# Fitting a nanobody to a charged face of DivIVA

How can a binder grip a surface where hydrophobic side chains lie among charged ones? Covering the former excludes water usefully, but covering the latter carries a cost unless they receive new partners. This is the problem posed by a site of helices, strands and loops on the cell division protein DivIVA from unclassified Candidatus Rokubacteria.

Target sequence: MADRYFNPADVEALIPELTAVMERIRDARRDVMAVEERMKTEQQRITMAGGAAFDRDAWRADQERRERLIERMRTGLEAITRLGGVTKDLDLGLVDFPHMREGREVNLCWKFGEKAIGYWHGLDEGYAGRKPL

Starting nanobody (VHH): EVQLVESGGGLVQPGGSLTLSCAASGFEFSLSEMAWYRQAPGKKRELVAFIHLTGRTDYMDSVKGRFTISRDNAKNSVYLQMNSLRAEDTAVYYCAAKDLLAYSDSWGQGTLVTVSS

Computed backbone of the complex, before any changes:
Amino acid sequence: MADRYFNPADVEALIPELTAVMERIRDARRDVMAVEERMKTEQQRITMAGGAAFDRDAWRADQERRERLIERMRTGLEAITRLGGVTKDLDLGLVDFPHMREGREVNLCWKFGEKAIGYWHGLDEGYAGRKPL
Amino acid sequence: EVQLVESGGGLVQPGGSLTLSCAASGFEFSLSEMAWYRQAPGKKRELVAFIHLTGRTDYMDSVKGRFTISRDNAKNSVYLQMNSLRAEDTAVYYCAAKDLLAYSDSWGQGTLVTVSS
Repeated sequence: MADRYFNPADVEALIPELTAVMERIRDARRDVMAVEERMKTEQQRITMAGGAAFDRDAWRADQERRERLIERMRTGLEAITRLGGVTKDLDLGLVDFPHMREGREVNLCWKFGEKAIGYWHGLDEGYAGRKPL
Repeated sequence: EVQLVESGGGLVQPGGSLTLSCAASGFEFSLSEMAWYRQAPGKKRELVAFIHLTGRTDYMDSVKGRFTISRDNAKNSVYLQMNSLRAEDTAVYYCAAKDLLAYSDSWGQGTLVTVSS
């Protein structure tokens, strides 16, 4: 049972904030993945060279940047939770909100970029199964 | 490279308690959603308990008030405290992770819980 239920208008009022927060999460995620790929490539290079040419300062800078970006993602995901949303997918930018429809618990479905709340789905369904309001 | 290793299963009497543990490695645990599933013989695997990265929890109705899921990000671990155990709780319990950074799902090998006199 959800702590709180939302009507479409309730969630629509949140869309500007949801959009800004999701954009920051997705930007930070892209940047984490880029830092991790750089660190992975460097680790492979060092391993192939038997430890030669290790740049400890560059490695530490990457670790610190990774940690800051992860914290930024966590903060954003926590903000969506405080708004009452349940983040489902960061590739599509999906957030569900608990909703009561005809006496039945369902989810209102928001996708990053949508300017209104137009869809719902059952608790056992996802984005592919969403239905127009 | 992702590993989820469950422990703490065993034989316990009805009304007893067990704590399941799941040690995770190979992904950024602090950006994960964690869950416990169970599968009894001849039944489908079912979600038992779920914990968001922020610590918010959800439970299946039949375990509410008896089971508690928790996580410790410093130890990369998730736990399931199971109290007031019943024969119907007998199952293999699986730790599951959704990695929100890589957006992938992982499963442990399972740990057997048997509730019997």

The structures and binding outcomes here are all computed, with no measurements behind them. Numbering is sequential along each chain and follows no antibody scheme. Every substitution is in the binder, and each candidate is compared with the parent sequence, the best design up to that point.

## 1. Candidate p.Leu31Phe

Leu31, in CDR1, rests against the target's helical residues Ile70, Met73 and Arg74. Does p.Leu31Phe tend to improve or spoil binding?

Result: It tends to spoil predicted binding. Phe31 keeps those neighbours and reaches target Leu77, but the pose shifts. Contacts form along target Val86 to Lys88, while binder Glu28, Leu53 and Thr54 lose packing against the helix. The larger ring probably fits only by displacing the nanobody.

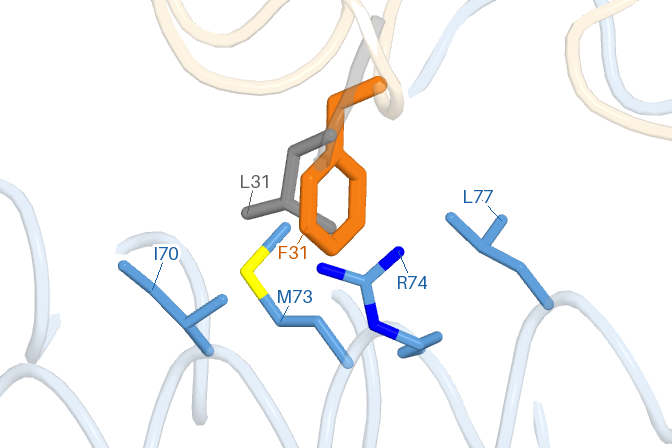
The p.Leu31Phe substitution, old side chain gray and new orange, with target Ile70, Met73, Arg74 and Leu77 in blue. These views use one predicted model apiece and draw its polar contacts as dashes; only those that persist from model to model count as bonds in the text.

## 2. Candidate p.Leu101Tyr

In CDR3, Leu101 touches target Val32 and Met73, and its backbone hydrogen-bonds to Arg29. Is p.Leu101Tyr an upgrade or a downgrade?

Result: A predicted downgrade. Tyr101 retains these contacts, adds packing against target Arg29, Met33 and Glu36, and hydrogen-bonds to Glu36. The contacts do not explain the loss, a reminder that touching more need not mean fitting better.

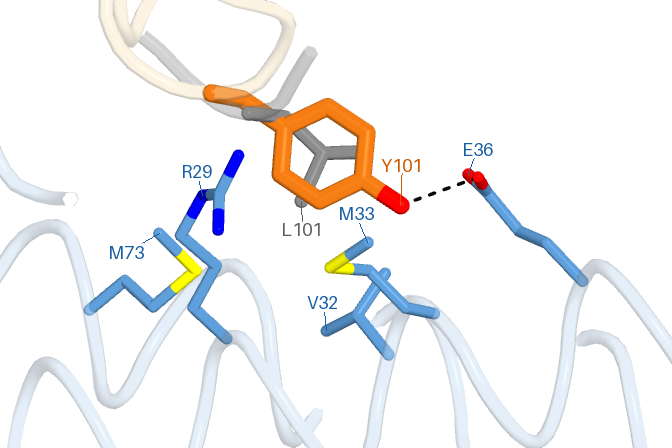
The p.Leu101Tyr substitution beside target Arg29, Val32, Met33, Glu36 and Met73.

## 3. Candidate p.Leu101Asp/p.Tyr103Leu

While Leu101 covers target Val32 and Met73, its CDR3 neighbour Tyr103 packs against and hydrogen-bonds to target Lys88 and Asp89. How does p.Leu101Asp/p.Tyr103Leu bind compared with the parent sequence?

Result: It is predicted to bind far more weakly, and no reliable pose emerges. Placing a carboxylate on a hydrophobic patch is a likely cost, although the two substitutions cannot be separated here.

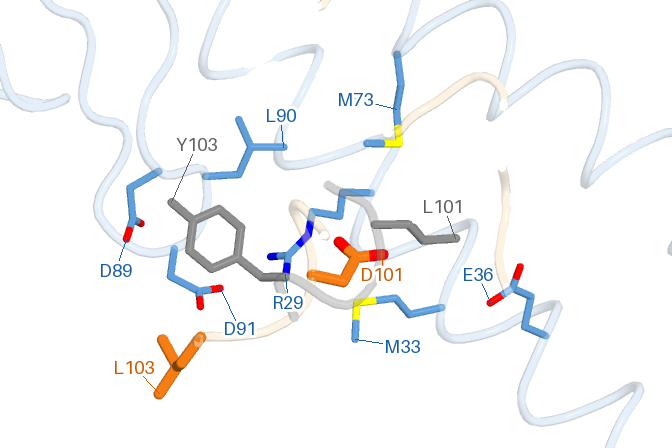
The p.Leu101Asp/p.Tyr103Leu variant laid onto the parent pose, near target Arg29, Met73 and Asp89.

## 4. Candidate p.Leu31Asn

Return to binder Leu31, lying on target Ile70, Met73 and Arg74. Would you call p.Leu31Asn a gain or a loss?

Result: Seemingly a large loss in predicted binding, with no dependable placement. Asparagine is close to leucine in size but polar. Together with the phenylalanine result, this suggests that the position needs both hydrophobicity and moderate size.

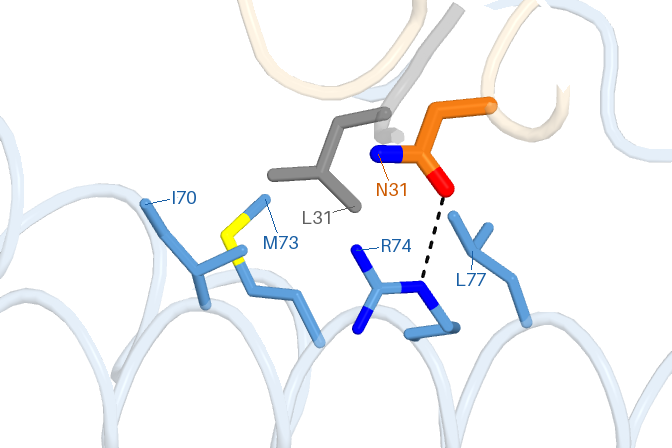
The p.Leu31Asn substitution with target Ile70, Met73, Arg74 and Leu77.

## 5. Candidate p.Glu28Asp/p.Leu53Phe

Glu28 in CDR1 forms a salt bridge with target Arg66 and leans on Ile70; Leu53 in CDR2 meets target Arg74 and Leu77. What happens to affinity with p.Glu28Asp/p.Leu53Phe?

Result: Predicted affinity falls. Asp28 loses the bridge and only grazes target Ile70, while Phe53 keeps Leu77 but not Arg74. A new bridge from binder Glu33 to target Lys88 does not compensate. Aspartate may be too short, though the ring could share the blame.

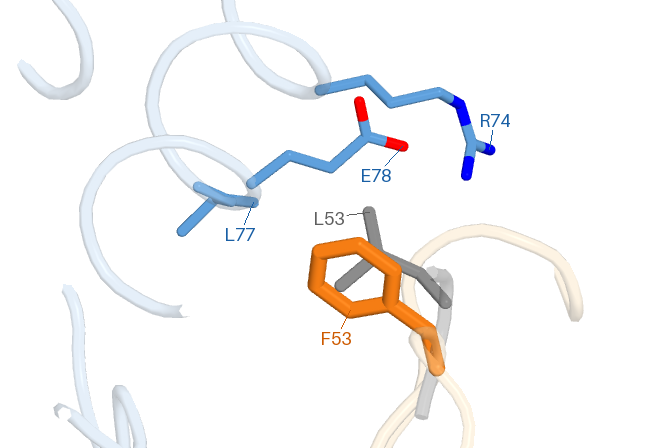
The p.Leu53Phe substitution with target Arg74, Leu77 and Glu78.

## 6. Candidate p.Glu28Thr/p.Leu100Pro/p.Tyr103Ala

Binder Glu28 pairs with target Arg66, the backbone of CDR3's Leu100 bonds to target Arg29, and Tyr103 engages target Lys88 and Asp89. Briefly: p.Glu28Thr/p.Leu100Pro/p.Tyr103Ala and binding?

Result: Predicted to impair it severely, leaving the pose uncertain. Threonine cannot form a salt bridge and proline restricts the backbone, so several causes are plausible.

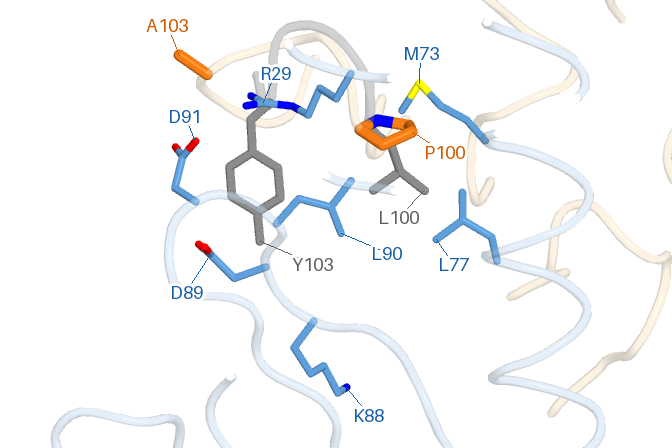
The p.Leu100Pro/p.Tyr103Ala substitutions near target Arg29, Leu77, Lys88 and Asp89.

## 7. Candidate p.Ser30Tyr/p.Leu100Gln/p.Leu101Lys

Ser30 in CDR1 brushes target Ile70 and Arg74. Binder Leu100 and Leu101 bond to target Arg29 through their backbones, with Leu101 also covering Val32 and Met73. Does p.Ser30Tyr/p.Leu100Gln/p.Leu101Lys tend to improve or spoil binding?

Result: It spoils predicted binding badly, and the complex cannot be modelled with confidence. Lys101 would bring positive charge onto a hydrophobic patch near an arginine, one possible cause among the three changes.

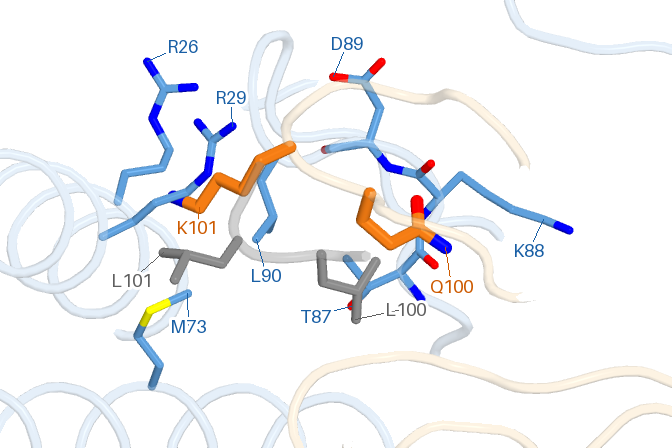
The p.Leu100Gln/p.Leu101Lys substitutions laid onto the parent pose, near target Arg29, Met73 and Leu90.

## 8. Candidate p.Asp58Phe

Asp58, in CDR2, has no consistent contact with the target. Is p.Asp58Phe an upgrade or a downgrade?

Result: A predicted upgrade, and this becomes the parent sequence. Phe58 settles against target Leu123. Binder Glu33 also bridges to target Lys88, while binder His52 and Arg56 hydrogen-bond to the backbones of target Thr87 and Gly84, respectively. The new hydrophobic contact plausibly steadies CDR2 beside the target strand.

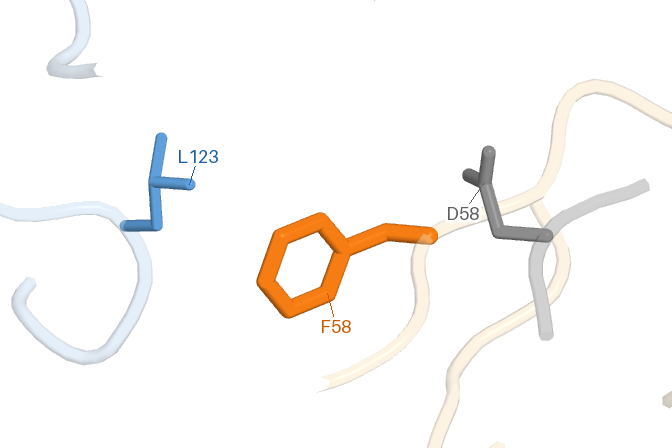
The p.Asp58Phe substitution with target Leu123.

## 9. Candidate p.His52Asn/p.Leu100Gln

His52 in CDR2 now touches target Val86 and bonds to Thr87. Binder Leu100 touches target Leu90 and keeps its backbone bond to Arg29. How does p.His52Asn/p.Leu100Gln bind compared with the parent sequence?

Result: More weakly, by prediction. Gln100 preserves the leucine's contacts, but Asn52 disengages, and binder Glu33, Thr54 and Arg56 lose their links to target Lys88, Thr81 and Gly84. Releasing the strand with nothing to replace that hold may be the cost, although neither substitution is tested alone.

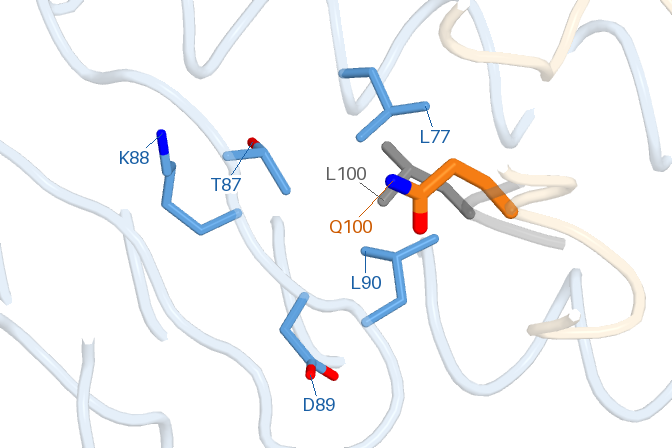
The p.Leu100Gln substitution with target Leu77 and Thr87 through Leu90.

## 10. Candidate p.Tyr103Phe

In this parent sequence, Tyr103 lies against target Asp89 and Asp91 and hydrogen-bonds to Asp89. In your view, is p.Tyr103Phe a gain or a loss?

Result: Seemingly neither; the prediction is a wash, and the parent sequence stays. Phe103 keeps the packing without the hydrogen bond, suggesting that this bond is worth little more than one to water.

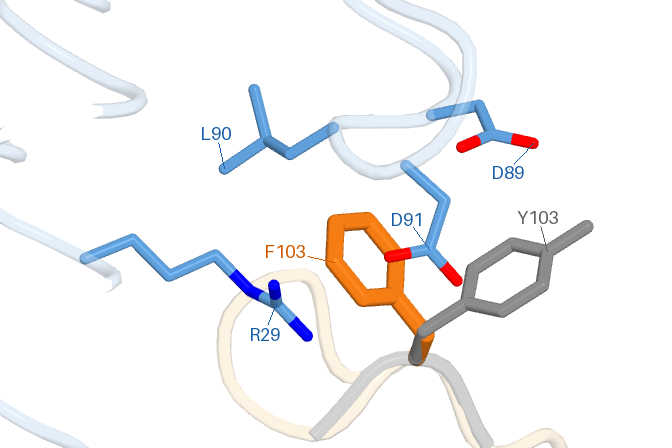
The p.Tyr103Phe substitution with target Arg29, Asp89, Leu90 and Asp91.

## 11. Candidate p.Ser30Glu/p.Tyr103Ala

Binder Ser30 now hydrogen-bonds to target Arg74, and Tyr103 still sits against target Asp89 and Asp91. What happens to affinity with p.Ser30Glu/p.Tyr103Ala?

Result: Predicted affinity rises, and both substitutions carry forward. Glu30 only skims target Arg74, and Ala103 scarcely reaches target Arg29, Asp89 and Asp91, so their own contacts do not explain the gain. Binder Leu100, however, now meets target Leu77. Removing the ring may let CDR3 settle differently, but neither change can take sole credit.

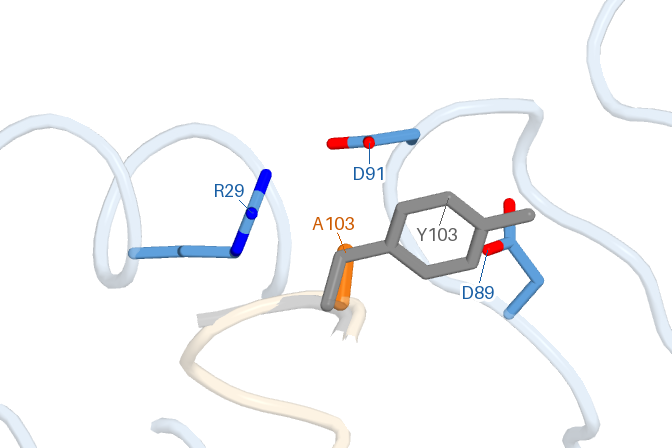
The p.Tyr103Ala substitution with target Arg29, Asp89 and Asp91.

## 12. Candidate p.His52Asp/p.Leu101Gly

Binder His52 holds the target strand at Val86 and Thr87, while Leu101 contacts target Arg29, Val32 and Met73. Briefly: p.His52Asp/p.Leu101Gly and binding?

Result: Expected to impair it greatly; no trustworthy pose remains. Glycine removes the hydrophobic side chain and loosens the loop, while aspartate puts charge beside a valine. Either could contribute.

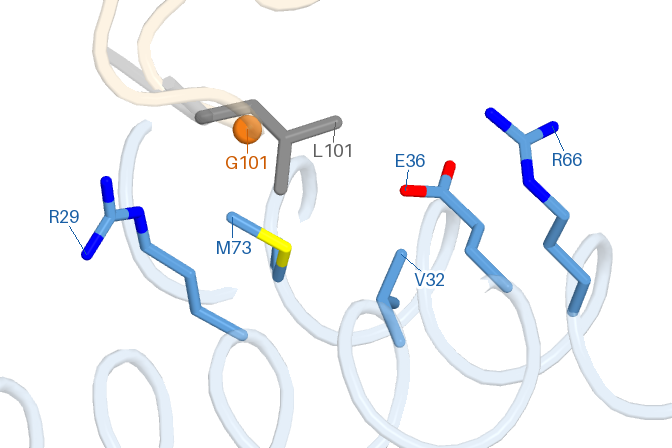
The p.Leu101Gly substitution with target Arg29, Val32, Glu36, Arg66 and Met73.

## 13. Candidate p.Glu33Met/p.Arg56Asn

Glu33 in CDR1 pairs with target Lys88, and Arg56 in CDR2 bonds to the backbone of target Gly84. Does p.Glu33Met/p.Arg56Asn tend to improve or spoil binding?

Result: It seems to do neither in the prediction, so the parent sequence stands. Met33 rests on target Lys88, Asn56 lightly touches target Thr81 and Val86, and binder Lys98 gains a salt bridge to target Asp89. The new interactions may roughly offset the old.

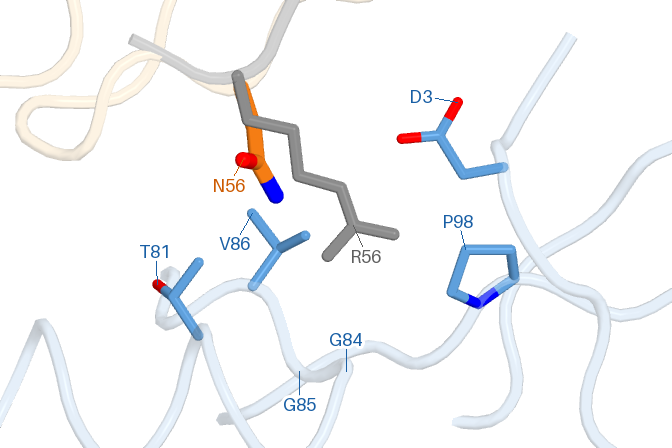
The p.Arg56Asn substitution near target Asp3, Thr81, Gly84 and Val86.

## 14. Candidate p.Glu30Ser/p.Glu33Tyr/p.His52Asn

Binder Glu30 hardly contacts target Arg74, Glu33 bridges to target Lys88, and His52 engages target Val86 and the Thr87 backbone. Is p.Glu30Ser/p.Glu33Tyr/p.His52Asn an upgrade or a downgrade?

Result: A computed upgrade, and all three enter the parent sequence. The restored Ser30 makes a backbone hydrogen bond to target Arg74, Tyr33 bonds to the backbone of target Thr87, and Asn52 just brushes target Thr81. Binder Thr54, Arg56 and Phe58 lose contacts with target Thr81, Gly84 and Val86, respectively. Tyrosine appears to take over the histidine's bond, which could explain why Asn52 is tolerated here, though no single contribution is isolated.

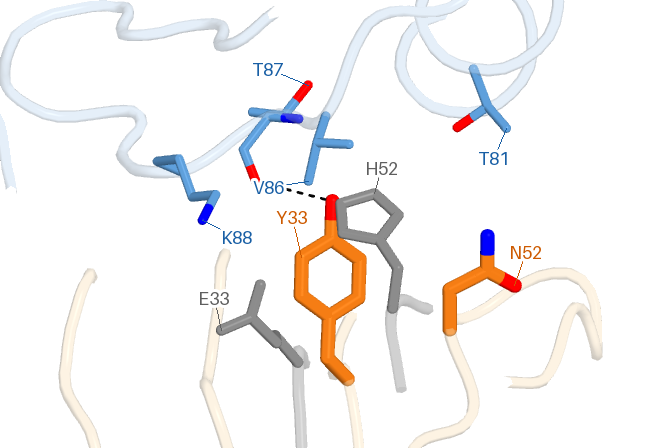
The p.Glu33Tyr/p.His52Asn substitutions with target Thr81, Val86, Thr87 and Lys88.

## 15. Candidate p.Glu28Lys

Binder Glu28 still pairs with target Arg66 and leans on Ile70. How does p.Glu28Lys bind compared with the parent sequence?

Result: It is predicted to bind far more weakly. Lys28 keeps target Ile70 and bridges to Glu67 instead; binder Tyr33 gains target Val86, while Ser30 loses its bond to target Arg74. Salt bridges are apparently not interchangeable, perhaps because positive charge sits poorly beside target Arg66.

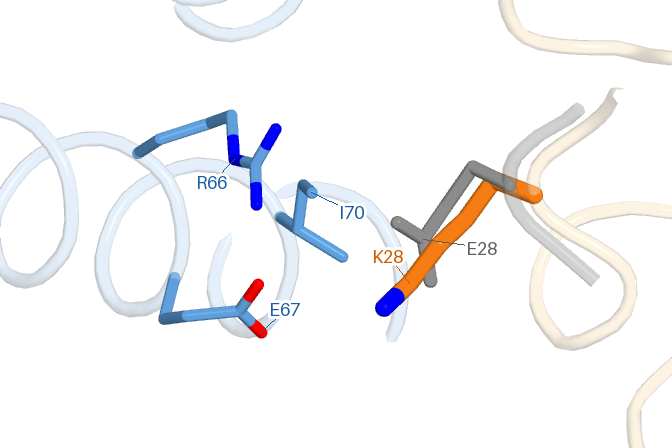
The p.Glu28Lys substitution with target Arg66, Glu67 and Ile70.

## 16. Candidate p.Ser30Tyr/p.Leu31Asn/p.Lys98Asp

Binder Ser30 bonds to target Arg74, Leu31 covers target Ile70, Met73 and Arg74, and Lys98 in CDR3 grazes target Lys88. Would you judge p.Ser30Tyr/p.Leu31Asn/p.Lys98Asp a gain or a loss?

Result: Seemingly a heavy loss in predicted binding, without a credible pose. Since p.Leu31Asn alone has that effect in the starting design, it may suffice here too.

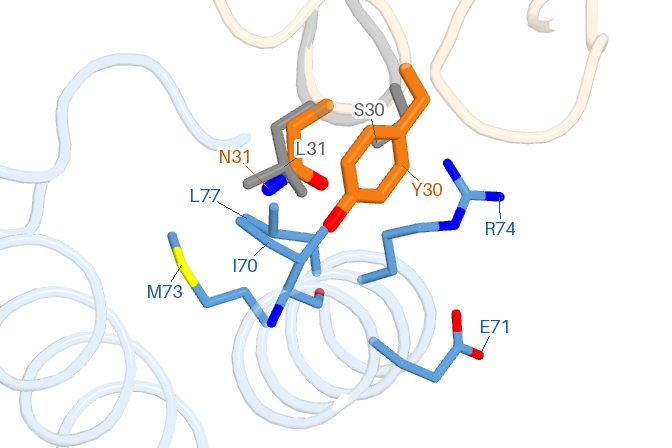
The p.Ser30Tyr/p.Leu31Asn substitutions laid onto the parent pose, near target Ile70, Met73, Arg74 and Leu77.

## 17. Candidate p.Ser30Asp

Binder Ser30 meets the positively charged target Arg74 through a backbone hydrogen bond. Briefly: p.Ser30Asp and binding?

Result: Predicted to impair it. Asp30 loses the bond and makes only glancing contact with target Arg74, although binder Tyr33 gains packing on target Val86. Like glutamate here, aspartate forms no salt bridge, so the geometry probably does not suit charge pairing.

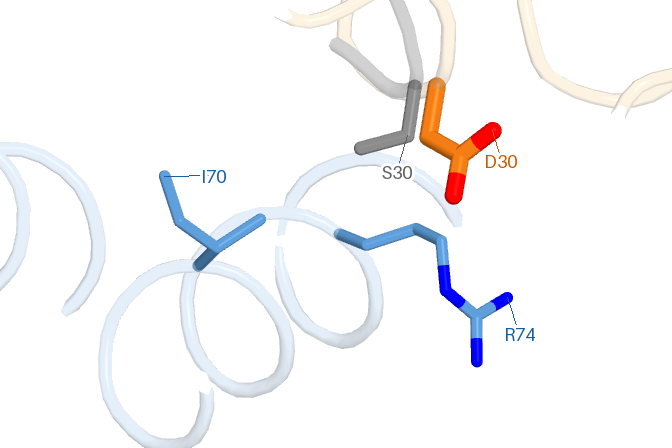
The p.Ser30Asp substitution with target Ile70 and Arg74.

## What does this target want from a binder?

The best design overall is candidate 14. It differs from the start by p.Glu33Tyr/p.His52Asn/p.Asp58Phe/p.Tyr103Ala and is predicted to bind far better, with a confidently modelled interface.

Final sequence: EVQLVESGGGLVQPGGSLTLSCAASGFEFSLSYMAWYRQAPGKKRELVAFINLTGRTFYMDSVKGRFTISRDNAKNSVYLQMNSLRAEDTAVYYCAAKDLLAASDSWGQGTLVTVSS

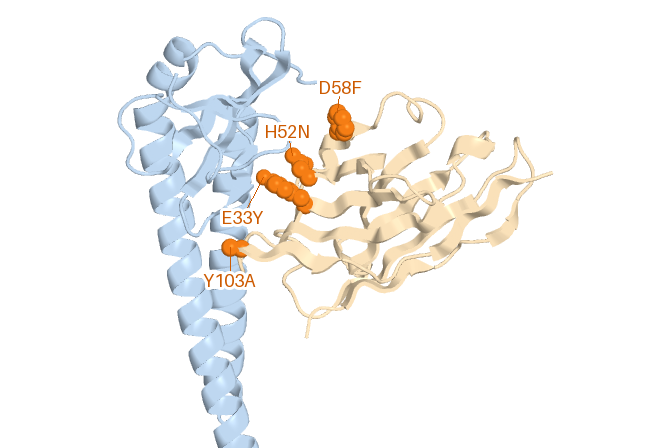
The whole final complex, target pale blue and binder pale orange, with side chains that differ from the start as orange spheres.

The predictions favor medium-sized aliphatic side chains on the target helices: binder Leu31 against target Ile70, Met73 and Arg74, and binder Leu101 against target Val32 and Met73, with its backbone bonded to Arg29. Binder Leu53 and Leu100 extend this packing to target Leu77, and Thr54 to target Glu78.

Around that core, they favor a long acidic side chain at binder position 28 for target Arg66, serine over aspartate at 30, and a hydrogen-bond partner for the target Thr87 backbone, here Tyr33. Binder Arg56 ends up paired with target Asp3. Phenylalanine is preferred to aspartate at 58, although its contact with target Leu123 is not among those of the final model, and position 103 can be small.

The predictions argue against aromatic or polar replacements for binder Leu31 and Leu101, against charge reversal at 28, and against releasing the target strand without a replacement bond. At this site they reward side chains that fit more than side chains that merely add contacts.